# Reading an antibody interface with a bacterial helix-hairpin-helix protein

The binder covers the last helix and C-terminal tail of its target, a bacterial helix-hairpin-helix domain-containing protein, along with nearby surface from earlier in the chain. This patch mixes alanines and leucines with polar side chains and ends in an arginine.

Target sequence: MPFSTTERQALLSLKGVGPKVIERLEQLGFHSLADLKNSTVDDITQQAASMVGSTCWKNSPQAKAAIANVLALASTLSLR

Starting antibody Fv: VH: QVQLQESGPGLVKPSQTLSLTCSFSGFSLTTPYLAVGWIRQPSGKGLEWLAYITDDGTTRYNPSLKSRLTISKDTSKNQVSLKITSVTAADTAVYFCARIAIASFDYWGQGTLVTVSS VL: DIQMTQSTSSLSASVGDRVTITCRASQRISKLVAWYQQKPGKAVKLLIYYASTLQSGVPSRFSGSGSGTDYTLTISSLQQEDFATYFCQQEDNYSITFGQGTKLEIK

Predicted structure:
């Protein structure tokens, strides 16, 4: 299931987060910002490496920064 | 490209209401998960968060000042306003507005000095 | 209410030094921790958000770390332009609090 239109728009506004990052998160089973609460950068990048069979993206500083931005966005749900 | 600018009265007498306006450009407060907040700094002192207002209109206030604060927005004008009632000399400070993204103030205005004096 | 404590109010250092500034929360908090640089006459600048993520345009000599109650800002090789006051900030439970600030002065 895809992220909602509102959540997708917010994700796309983050540095380093494009459609491919969002698709990767959806393929891993994340469908909302609430699903991402309590995840870590390492958890997500490791899951992606296991799913794809490669550690190249997992080890990328750009990918780690993008996932950190995603998790930080999900954590700001506390502002509401 | 993101810019914020504070405007205020400069000088306010004790017991009056201090009104501040934050005008911003380069973003809109209709973008989900953004907010605009106010921070003040008395001369030679640290930063004190006052309030924020989110894109969906949620308002939050510093609990120690909440009874005196009102924050509001006019999204069509890209403006956020703060009122502080019953001011005293303790309210003399530089007042900043700033954008909140990812629970952080990522862009700040230059600040405006407000002096409370008879 | 959550307090953020910067135990060092003033710190003297030389260009080229490695500098660490620590901020301690009064209870465990999430990683919604940010670091700011303030210079006289300049707009306050965000350096680090989400405890360790470097803001765009900030030099790589700045880094952040920490979890739970203890968070740090590190400048790996101090430059002349880094003399400023540094603040930590947290958000948790609808409240935002700043540390008291650490003034970094040239030795």
């Amino acid at each position: 299931m895809p992220f909602s239109t509102t959540e997708r728009q917010a994700l796309l506004s983050l540095k380093g987060v494009g459609p491919k990052v969002i698709e990767r998160l959806e393929q891993l089973g994340f469908h909302s910002l609430a699903d991402l609460k309590n995840s870590t950068v390492d958890d997500i990048t490791q899951q992606a490496a296991s799913m794809v069979g490669s550690t190249c993206w997992k080890n990328s500083p750009q990918a780690k920064a993008a996932i950190a931005n995603v998790l930080a966005l999900a954590s700001t749900l506390s502002l509401r | 490209q993101v810019q914020l600018q504070e405007s205020g009265p400069g000088l306010v007498k004790p017991s009056q209401t201090l009104s501040l306006t934050c005008s911003f450009s380069g973003f809109s407060l209709t973008t989900p998960y953004l907010a605009v907040g106010w921070i003040r700094q008395p001369s030679g002192k640290g930063l004190e968060w006052l309030a924020y207002i989110t894109d969906d209109g949620t308002t939050r206030y510093n609990p120690s000042l909440k009874s005196r604060l009102t924050i509001s927005k006019d999204t069509s004008k890209n403006q956020v306003s703060l009122k502080i009632t019953s001011v005293t000399a303790a309210d003399t400070a530089v007042y900043f507005c700033a954008r909140i993204a990812i629970a952080s103030f990522d862009y700040w205005g230059q600040g405006t000095l407000v002096t409370v004096s008879s | 209410d959550i307090q953020m404590t910067q135990s060092t109010s003033s710190l003297s250092a030389s260009v080229g030094d490695r500098v660490t500034i620590t901020c301690r929360a009064s209870q465990r908090i999430s990683k919604l921790v940010a670091w700011y640089q303030q210079k006289p006459g300049k707009a306050v600048k965000l350096l680090i958000y989400y405890a360790s993520t470097l803001q765009s345009g900030v030099p790589s000599r700045f880094s952040g770390s920490g979890s739970g109650t203890d968070y740090t800002l590190t400048i790996s090789s101090l430059q002349q332009e880094d003399f400023a006051t540094y603040f930590c900030q947290q958000e948790d439970n609808y409240s935002i609090t700043f540390g008291q600030g650490t003034k970094l002065e040239i030795k």

All structures and binding effects here are model predictions, not experimental findings. Numbering runs sequentially along each chain and follows no antibody scheme. Binder residues are marked heavy or light, and unmarked residues belong to the target. Each round modifies the baseline, the best design so far.

## Round 1: light L32R

Problem: How does light L32R, in CDR-L1, affect binding?

Solution: It is predicted to be strongly deleterious. Light Leu32 rests against Ser75, whereas the variant cannot be placed reliably. A long, charged side chain may fit poorly beside this helix.

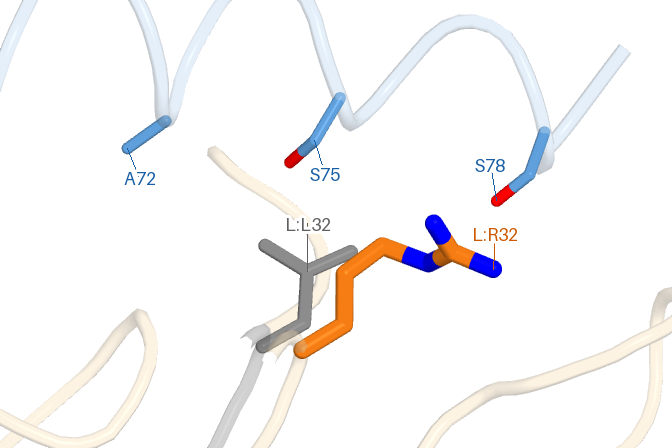
Light L32R near Ala72, Ser75 and Ser78, with the old side chain gray, the new one orange and target residues blue. Throughout, dashed lines are the polar contacts of just the one model drawn; some don't hold up in repeat predictions, and the text doesn't count them.

## Round 2: heavy Y33F

Problem: What follows when heavy Y33F removes a hydroxyl from CDR-H1?

Solution: The predicted effect is neutral, so the baseline stands. The ring still meets Ala10, Leu33 and Leu73, trading Leu77 and Arg80 for Glu7. Nonpolar packing appears to matter more than the hydroxyl.

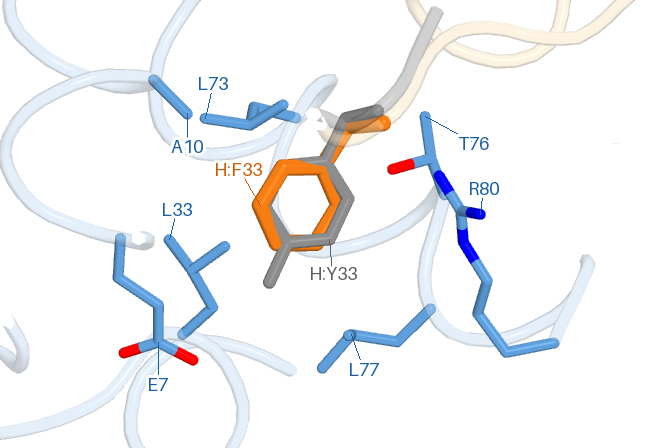
Heavy Y33F among Glu7, Ala10, Leu33, Leu73, Leu77 and Arg80.

## Round 3: light Y50T

Problem: How does light Y50T fare in CDR-L2?

Solution: A strongly deleterious effect is predicted. Light Tyr50 lies across Ala68, Leu71 and Ala72, a surface threonine is probably too short to cover. The variant's own placement is uncertain.

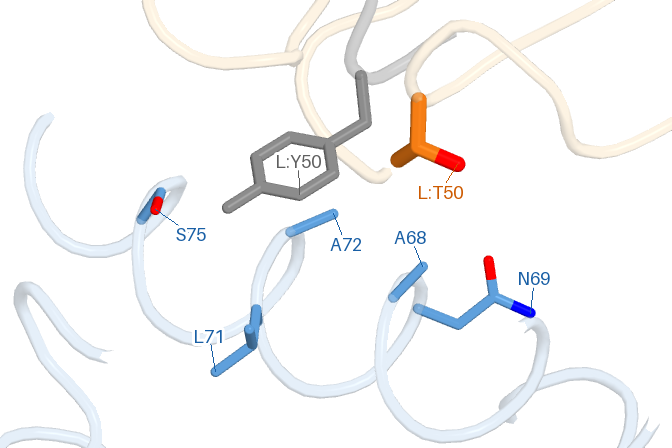
Light Y50T beside Ala68, Leu71 and Ala72.

## Round 4: light E91A/Y94S

Problem: What does light E91A/Y94S do in CDR-L3?

Solution: The pair is predicted to be beneficial and enters the baseline. Light Ala91 gives up glutamate's hydrogen bond to Ser78 and only grazes Leu79. Light Ser94 exchanges tyrosine's packing against Ser78 and Leu79 for a hydrogen bond to the Ser78 backbone, while heavy Thr58 gains contact with Arg80. Smaller residues may let the tail settle, though this round cannot apportion credit.

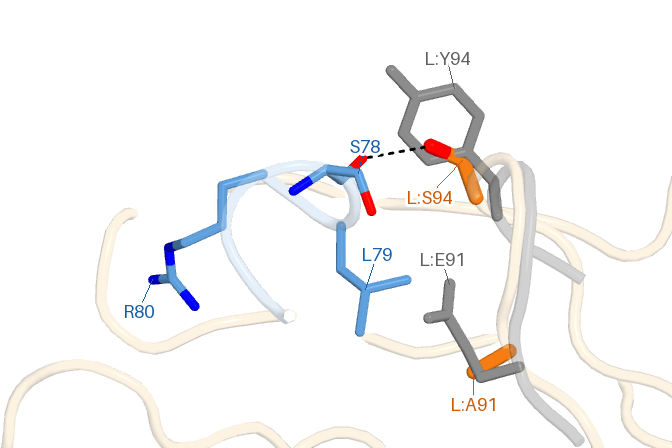
Light E91A/Y94S with Ser78, Leu79 and Arg80.

## Round 5: light Y50K

Problem: What happens when light Y50K puts lysine in CDR-L2?

Solution: It is predicted to be strongly deleterious. The baseline tyrosine covers Leu71 and Ala72, and no dependable arrangement emerges with lysine. A flexible, charged chain seems a poor substitute on this nonpolar patch.

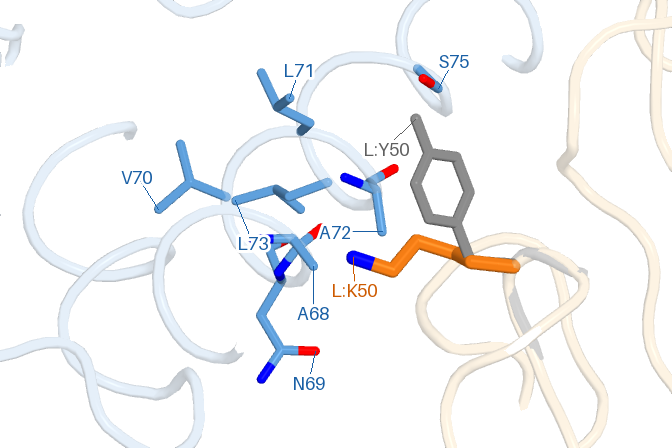
Light Y50K overlaid on the baseline pose, near Leu71 and Ala72.

## Round 6: heavy R60W/I102M, light Y49Q

Problem: How do heavy R60W/I102M (CDR-H2 and CDR-H3) and light Y49Q (framework) fare together?

Solution: The prediction is strongly deleterious. In the baseline, heavy Arg60 hydrogen-bonds to the Arg80 backbone, heavy Ile102 meets Ala72 and Thr76, and light Tyr49 hydrogen-bonds to Asn69. The variant's geometry is unresolved, and no single replacement can be blamed.

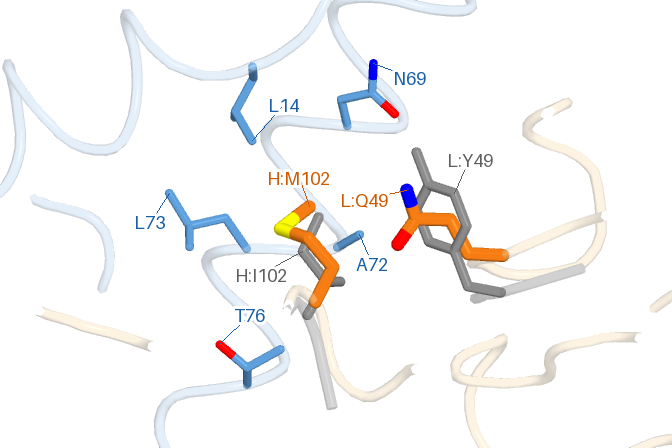
Heavy I102M and light Y49Q near Asn69, Ala72 and Thr76.

## Round 7: light L32S/D92S/N93Y

Problem: What results from light L32S/D92S/N93Y, spanning CDR-L1 and CDR-L3?

Solution: Predicted to be beneficial, all three are carried forward. Light Ser32 hydrogen-bonds to Ser75, where leucine leaned on Ser75 and Thr76. Light position 92 still lacks lasting contact, and light Tyr93 newly brushes Ser78. Light Tyr49 gains Ala72 as heavy Ile102 loses Thr76. A small polar partner may suit Ser75, but its contribution is not isolated.

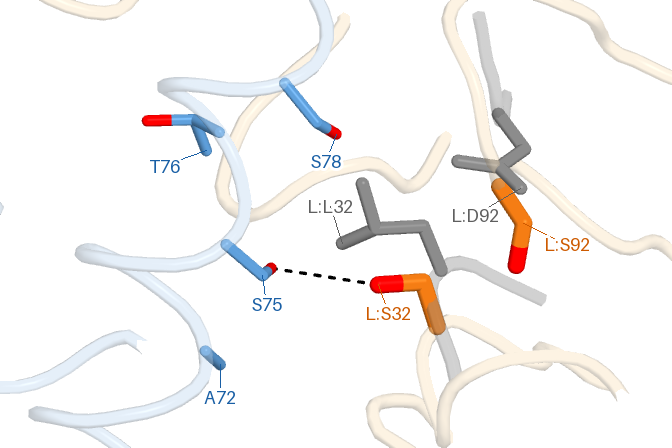
Light L32S/D92S with Ser75, Thr76 and Ser78.

## Round 8: heavy L34Y/D55Q

Problem: How does heavy L34Y/D55Q, in CDR-H1 and CDR-H2, compare with the baseline?

Solution: It is predicted to be strongly deleterious. Heavy Leu34 grazes Arg80 and heavy Asp55 forms a salt bridge with it, but the variant has no trustworthy placement. Lost charge, added bulk or both could be responsible.

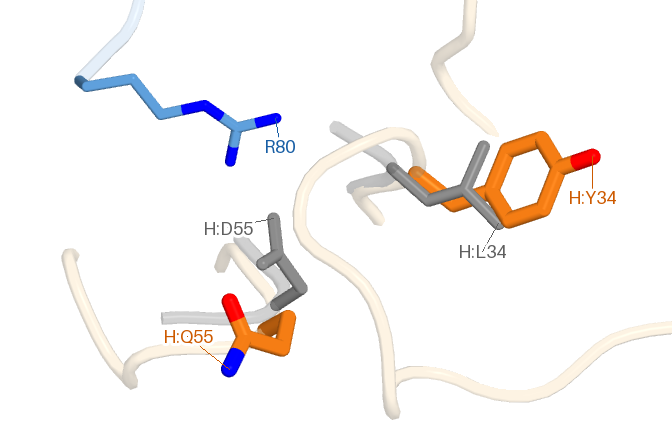
Heavy L34Y/D55Q overlaid on the baseline pose beside Arg80.

## Round 9: light S94Y

Problem: What happens when light S94Y returns tyrosine to this CDR-L3 position?

Solution: The reversal is predicted to be deleterious. Tyrosine contacts Ser78, Leu79 and Arg80, and heavy Leu34 gains a backbone hydrogen bond to Arg80, but serine's bond to the Ser78 backbone disappears. That compact polar fit apparently outweighs broader packing.

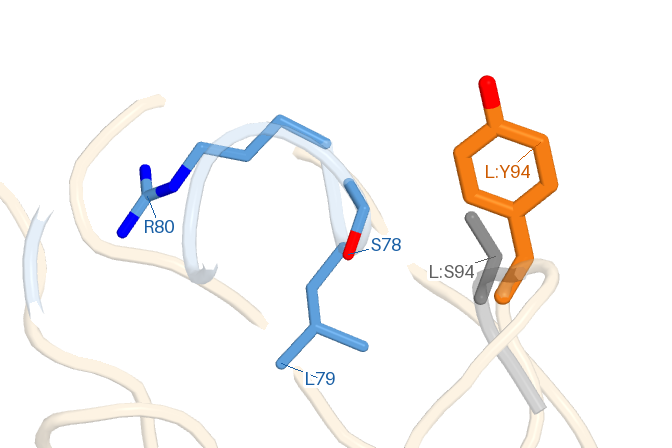
Light S94Y against Ser78, Leu79 and Arg80.

## Round 10: light Y49L/Y50F

Problem: What does light Y49L/Y50F do where the framework meets CDR-L2?

Solution: The pair is predicted to be strongly deleterious. Light Phe50 preserves contact with Leu71 and Ala72, while light Leu49 loses both the Asn69 hydrogen bond and Ala72 packing. This implicates light position 49 without isolating it.

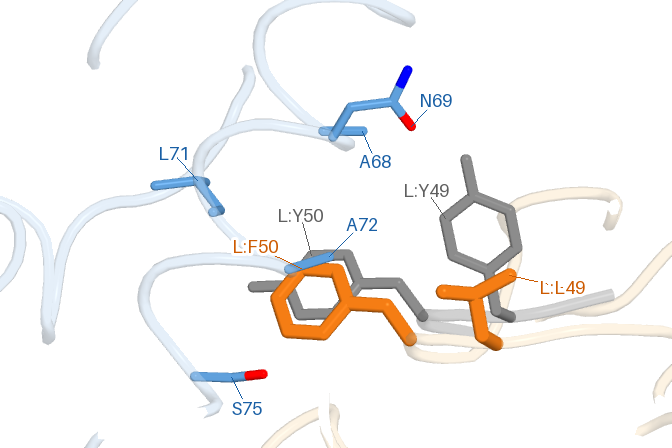
Light Y49L/Y50F near Asn69, Leu71 and Ala72.

## Round 11: heavy I102L

Problem: How does heavy I102L fare in CDR-H3?

Solution: It is predicted to be strongly beneficial and joins the baseline. Isoleucine meets only Ala72, whereas leucine also reaches Leu14 and Leu73. Moving the branch farther from the backbone probably lets the side chain fill this nonpolar recess.

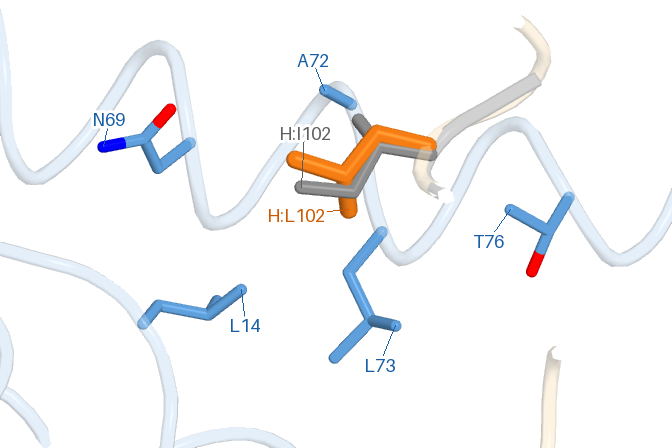
Heavy I102L among Leu14, Ala72 and Leu73.

## Round 12: light S32T

Problem: What follows when light S32T adds a methyl group in CDR-L1?

Solution: A neutral effect is predicted, and serine stays. Threonine only skims Ser75, losing the hydrogen bond. Modest size may therefore matter more here than that bond.

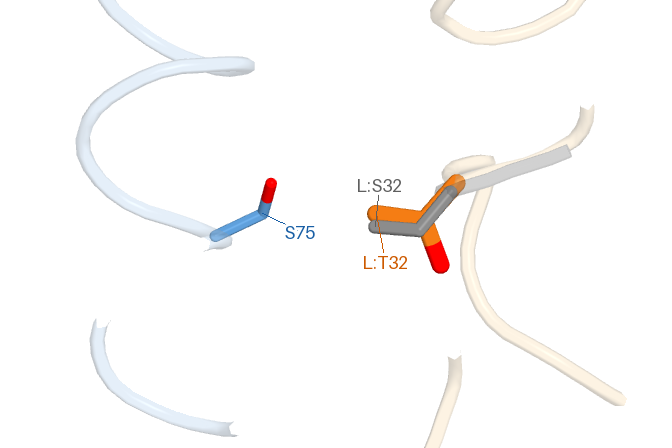
Light S32T beside Ser75.

## Round 13: heavy L102M, light Y49N/T53L

Problem: What results from heavy L102M (CDR-H3) with light Y49N/T53L (framework and CDR-L2)?

Solution: The combination is predicted to be deleterious. Heavy Met102 keeps leucine's partners and adds Asn69, and light Leu53 sits closer against Ala68 and Asn69 than threonine. Light Asn49, however, loses the Asn69 hydrogen bond and merely brushes Ala72. That loss may outweigh the added packing, though the effects are not separated.

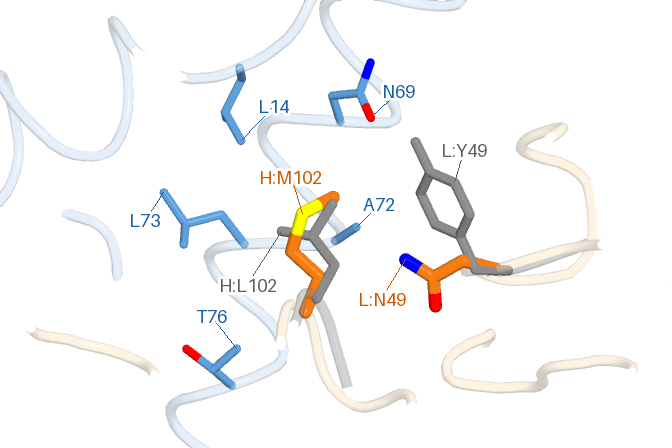
Heavy L102M and light Y49N near Leu14, Asn69, Ala72 and Leu73.

## Round 14: heavy L102Q

Problem: What happens when heavy L102Q brings an amide into CDR-H3?

Solution: It is predicted to be neutral, so leucine remains. Glutamine still reaches Leu14, Ala72 and Leu73, and hydrogen-bonds to the side chain and backbone of Asn69. These bonds may offset the cost of burying a polar group.

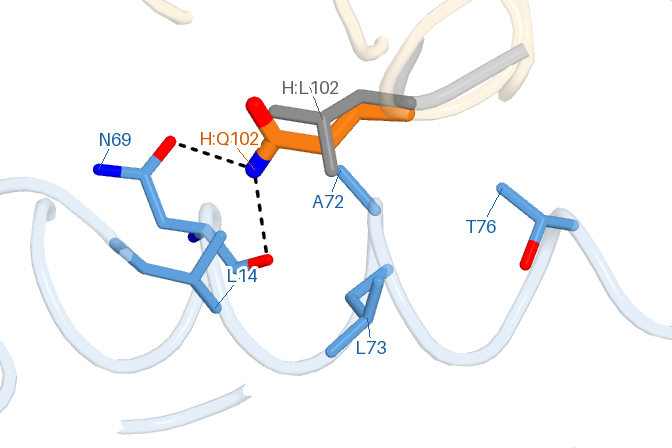
Heavy L102Q with Leu14, Asn69, Ala72 and Leu73.

## Round 15: heavy D56E/L102E, light Y93H

Problem: How do heavy D56E/L102E (CDR-H2 and CDR-H3) and light Y93H (CDR-L3) fare?

Solution: Together they are predicted to be strongly deleterious. Heavy Glu56 loses the Arg80 salt bridge, heavy Glu102 retains only Ala72, and light His93 leaves Ser78. Light Ala91 gains Leu79 packing, but heavy Thr58 parts from Arg80 and light Ser94 loses a bond to the Ser78 backbone. Charge in a nonpolar recess is one of several plausible causes.

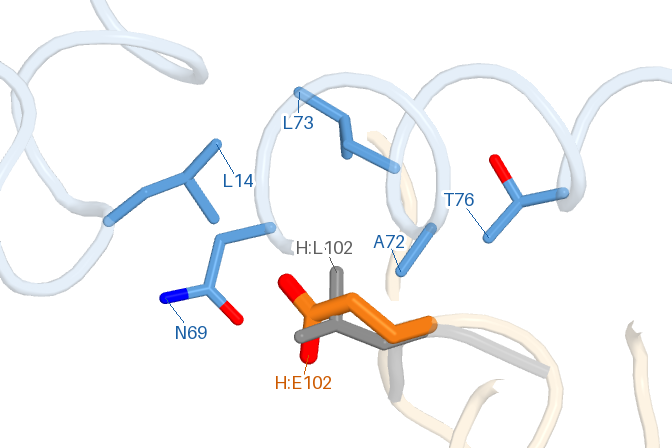
Heavy L102E near Leu14, Ala72 and Leu73.

## Round 16: heavy D56S, light A91Y/S94D

Problem: What comes of heavy D56S (CDR-H2) with light A91Y/S94D (CDR-L3)?

Solution: The predicted effect is strongly deleterious. Light Tyr91 bonds to Ser78 and presses against Leu79, both of which alanine only grazes, and heavy Tyr33 and heavy Thr54 gain tail contacts. Yet heavy Ser56 forfeits the Arg80 salt bridge, and light position 94, heavy Tyr52 and heavy Arg60 lose their bonds to the tail's backbone. Packing seemingly cannot replace this polar network.

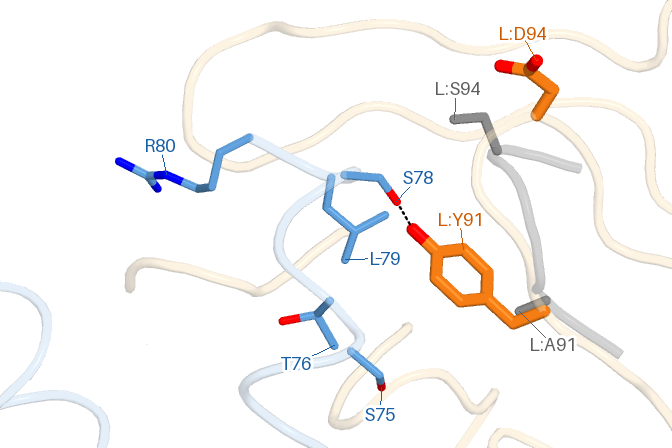
Light A91Y/S94D beside Ser78, Leu79 and Arg80.

## Round 17: heavy T31M

Problem: How does heavy T31M, in CDR-H1, affect binding?

Solution: The replacement is predicted to be neutral and is not kept. Neither side chain makes persistent contact with the target, which probably explains the result.

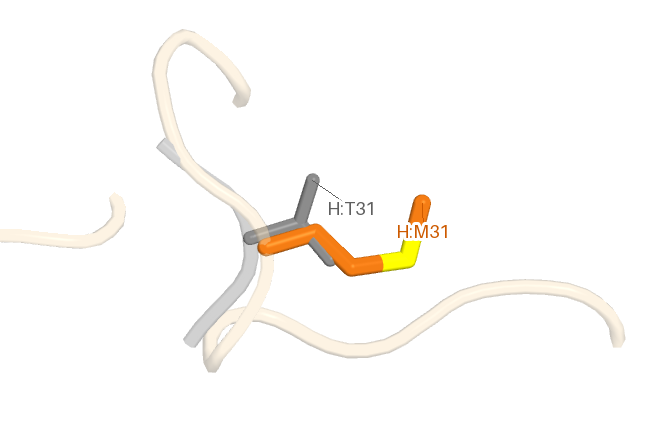
Heavy T31M, with no target residue near enough to draw.

## Round 18: heavy D56S, light Y50W

Problem: What results from heavy D56S (CDR-H2) with light Y50W (CDR-L2)?

Solution: A deleterious effect is predicted. Light Trp50 extends beyond Leu71 and Ala72 to Ala68 and Ser75, and heavy Tyr33 gains Arg80. However, heavy Ser56 lacks the Arg80 salt bridge, and light Ser94 loses its backbone-to-backbone bond with Ser78. The polar losses may dominate, but tryptophan's separate effect is unknown.

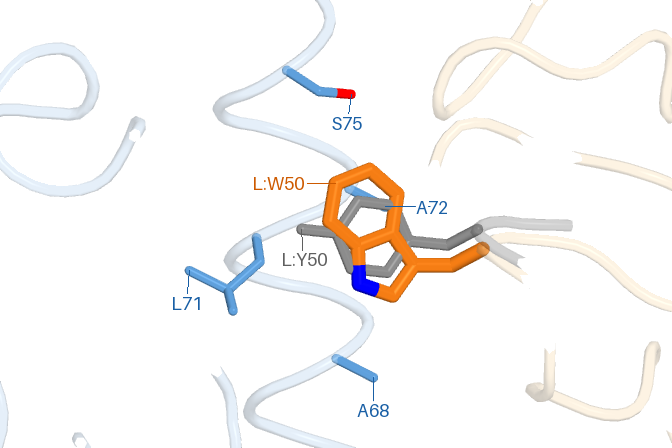
Light Y50W with Ala68, Leu71, Ala72 and Ser75.

## What this target wants from a binder

The best design, from round 11, carries heavy I102L and light L32S/E91A/D92S/N93Y/Y94S. It is predicted to bind far better than the start, with a confidently modelled interface.

Final sequences: VH: QVQLQESGPGLVKPSQTLSLTCSFSGFSLTTPYLAVGWIRQPSGKGLEWLAYITDDGTTRYNPSLKSRLTISKDTSKNQVSLKITSVTAADTAVYFCARIALASFDYWGQGTLVTVSS VL: DIQMTQSTSSLSASVGDRVTITCRASQRISKSVAWYQQKPGKAVKLLIYYASTLQSGVPSRFSGSGSGTDYTLTISSLQQEDFATYFCQQASYSSITFGQGTKLEIK

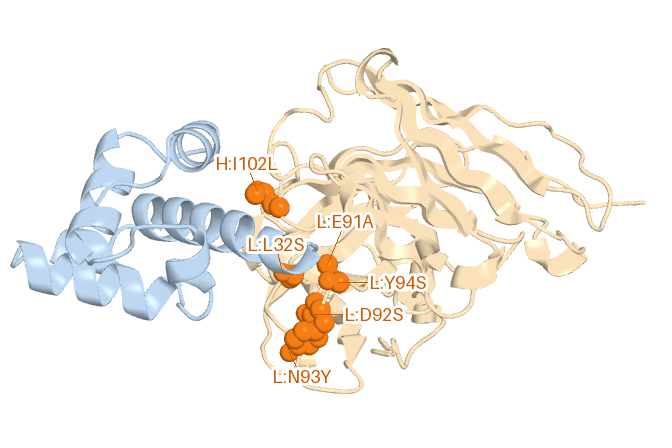
The final complex, with the target pale blue, the binder pale orange and side chains that differ from the start as orange spheres.

Along the helices, the predictions favor leucine or glutamine at heavy position 102, reaching Leu14 and Leu73, and aromatic rings at heavy position 33 and light position 50. They also support a small polar residue at light position 32 and, from combined replacements only, keeping light Tyr49 bonded to Asn69.

At the tail, they favor light Ser94, heavy Tyr52 and heavy Arg60 holding the target's backbone, with heavy Asp55 and heavy Asp56 paired with Arg80. Of these, only light position 94 is tested alone.

The predictions argue against arginine at light position 32, threonine or lysine at light position 50, probably negative charge at heavy position 102, and added bulk that costs the tail its polar contacts.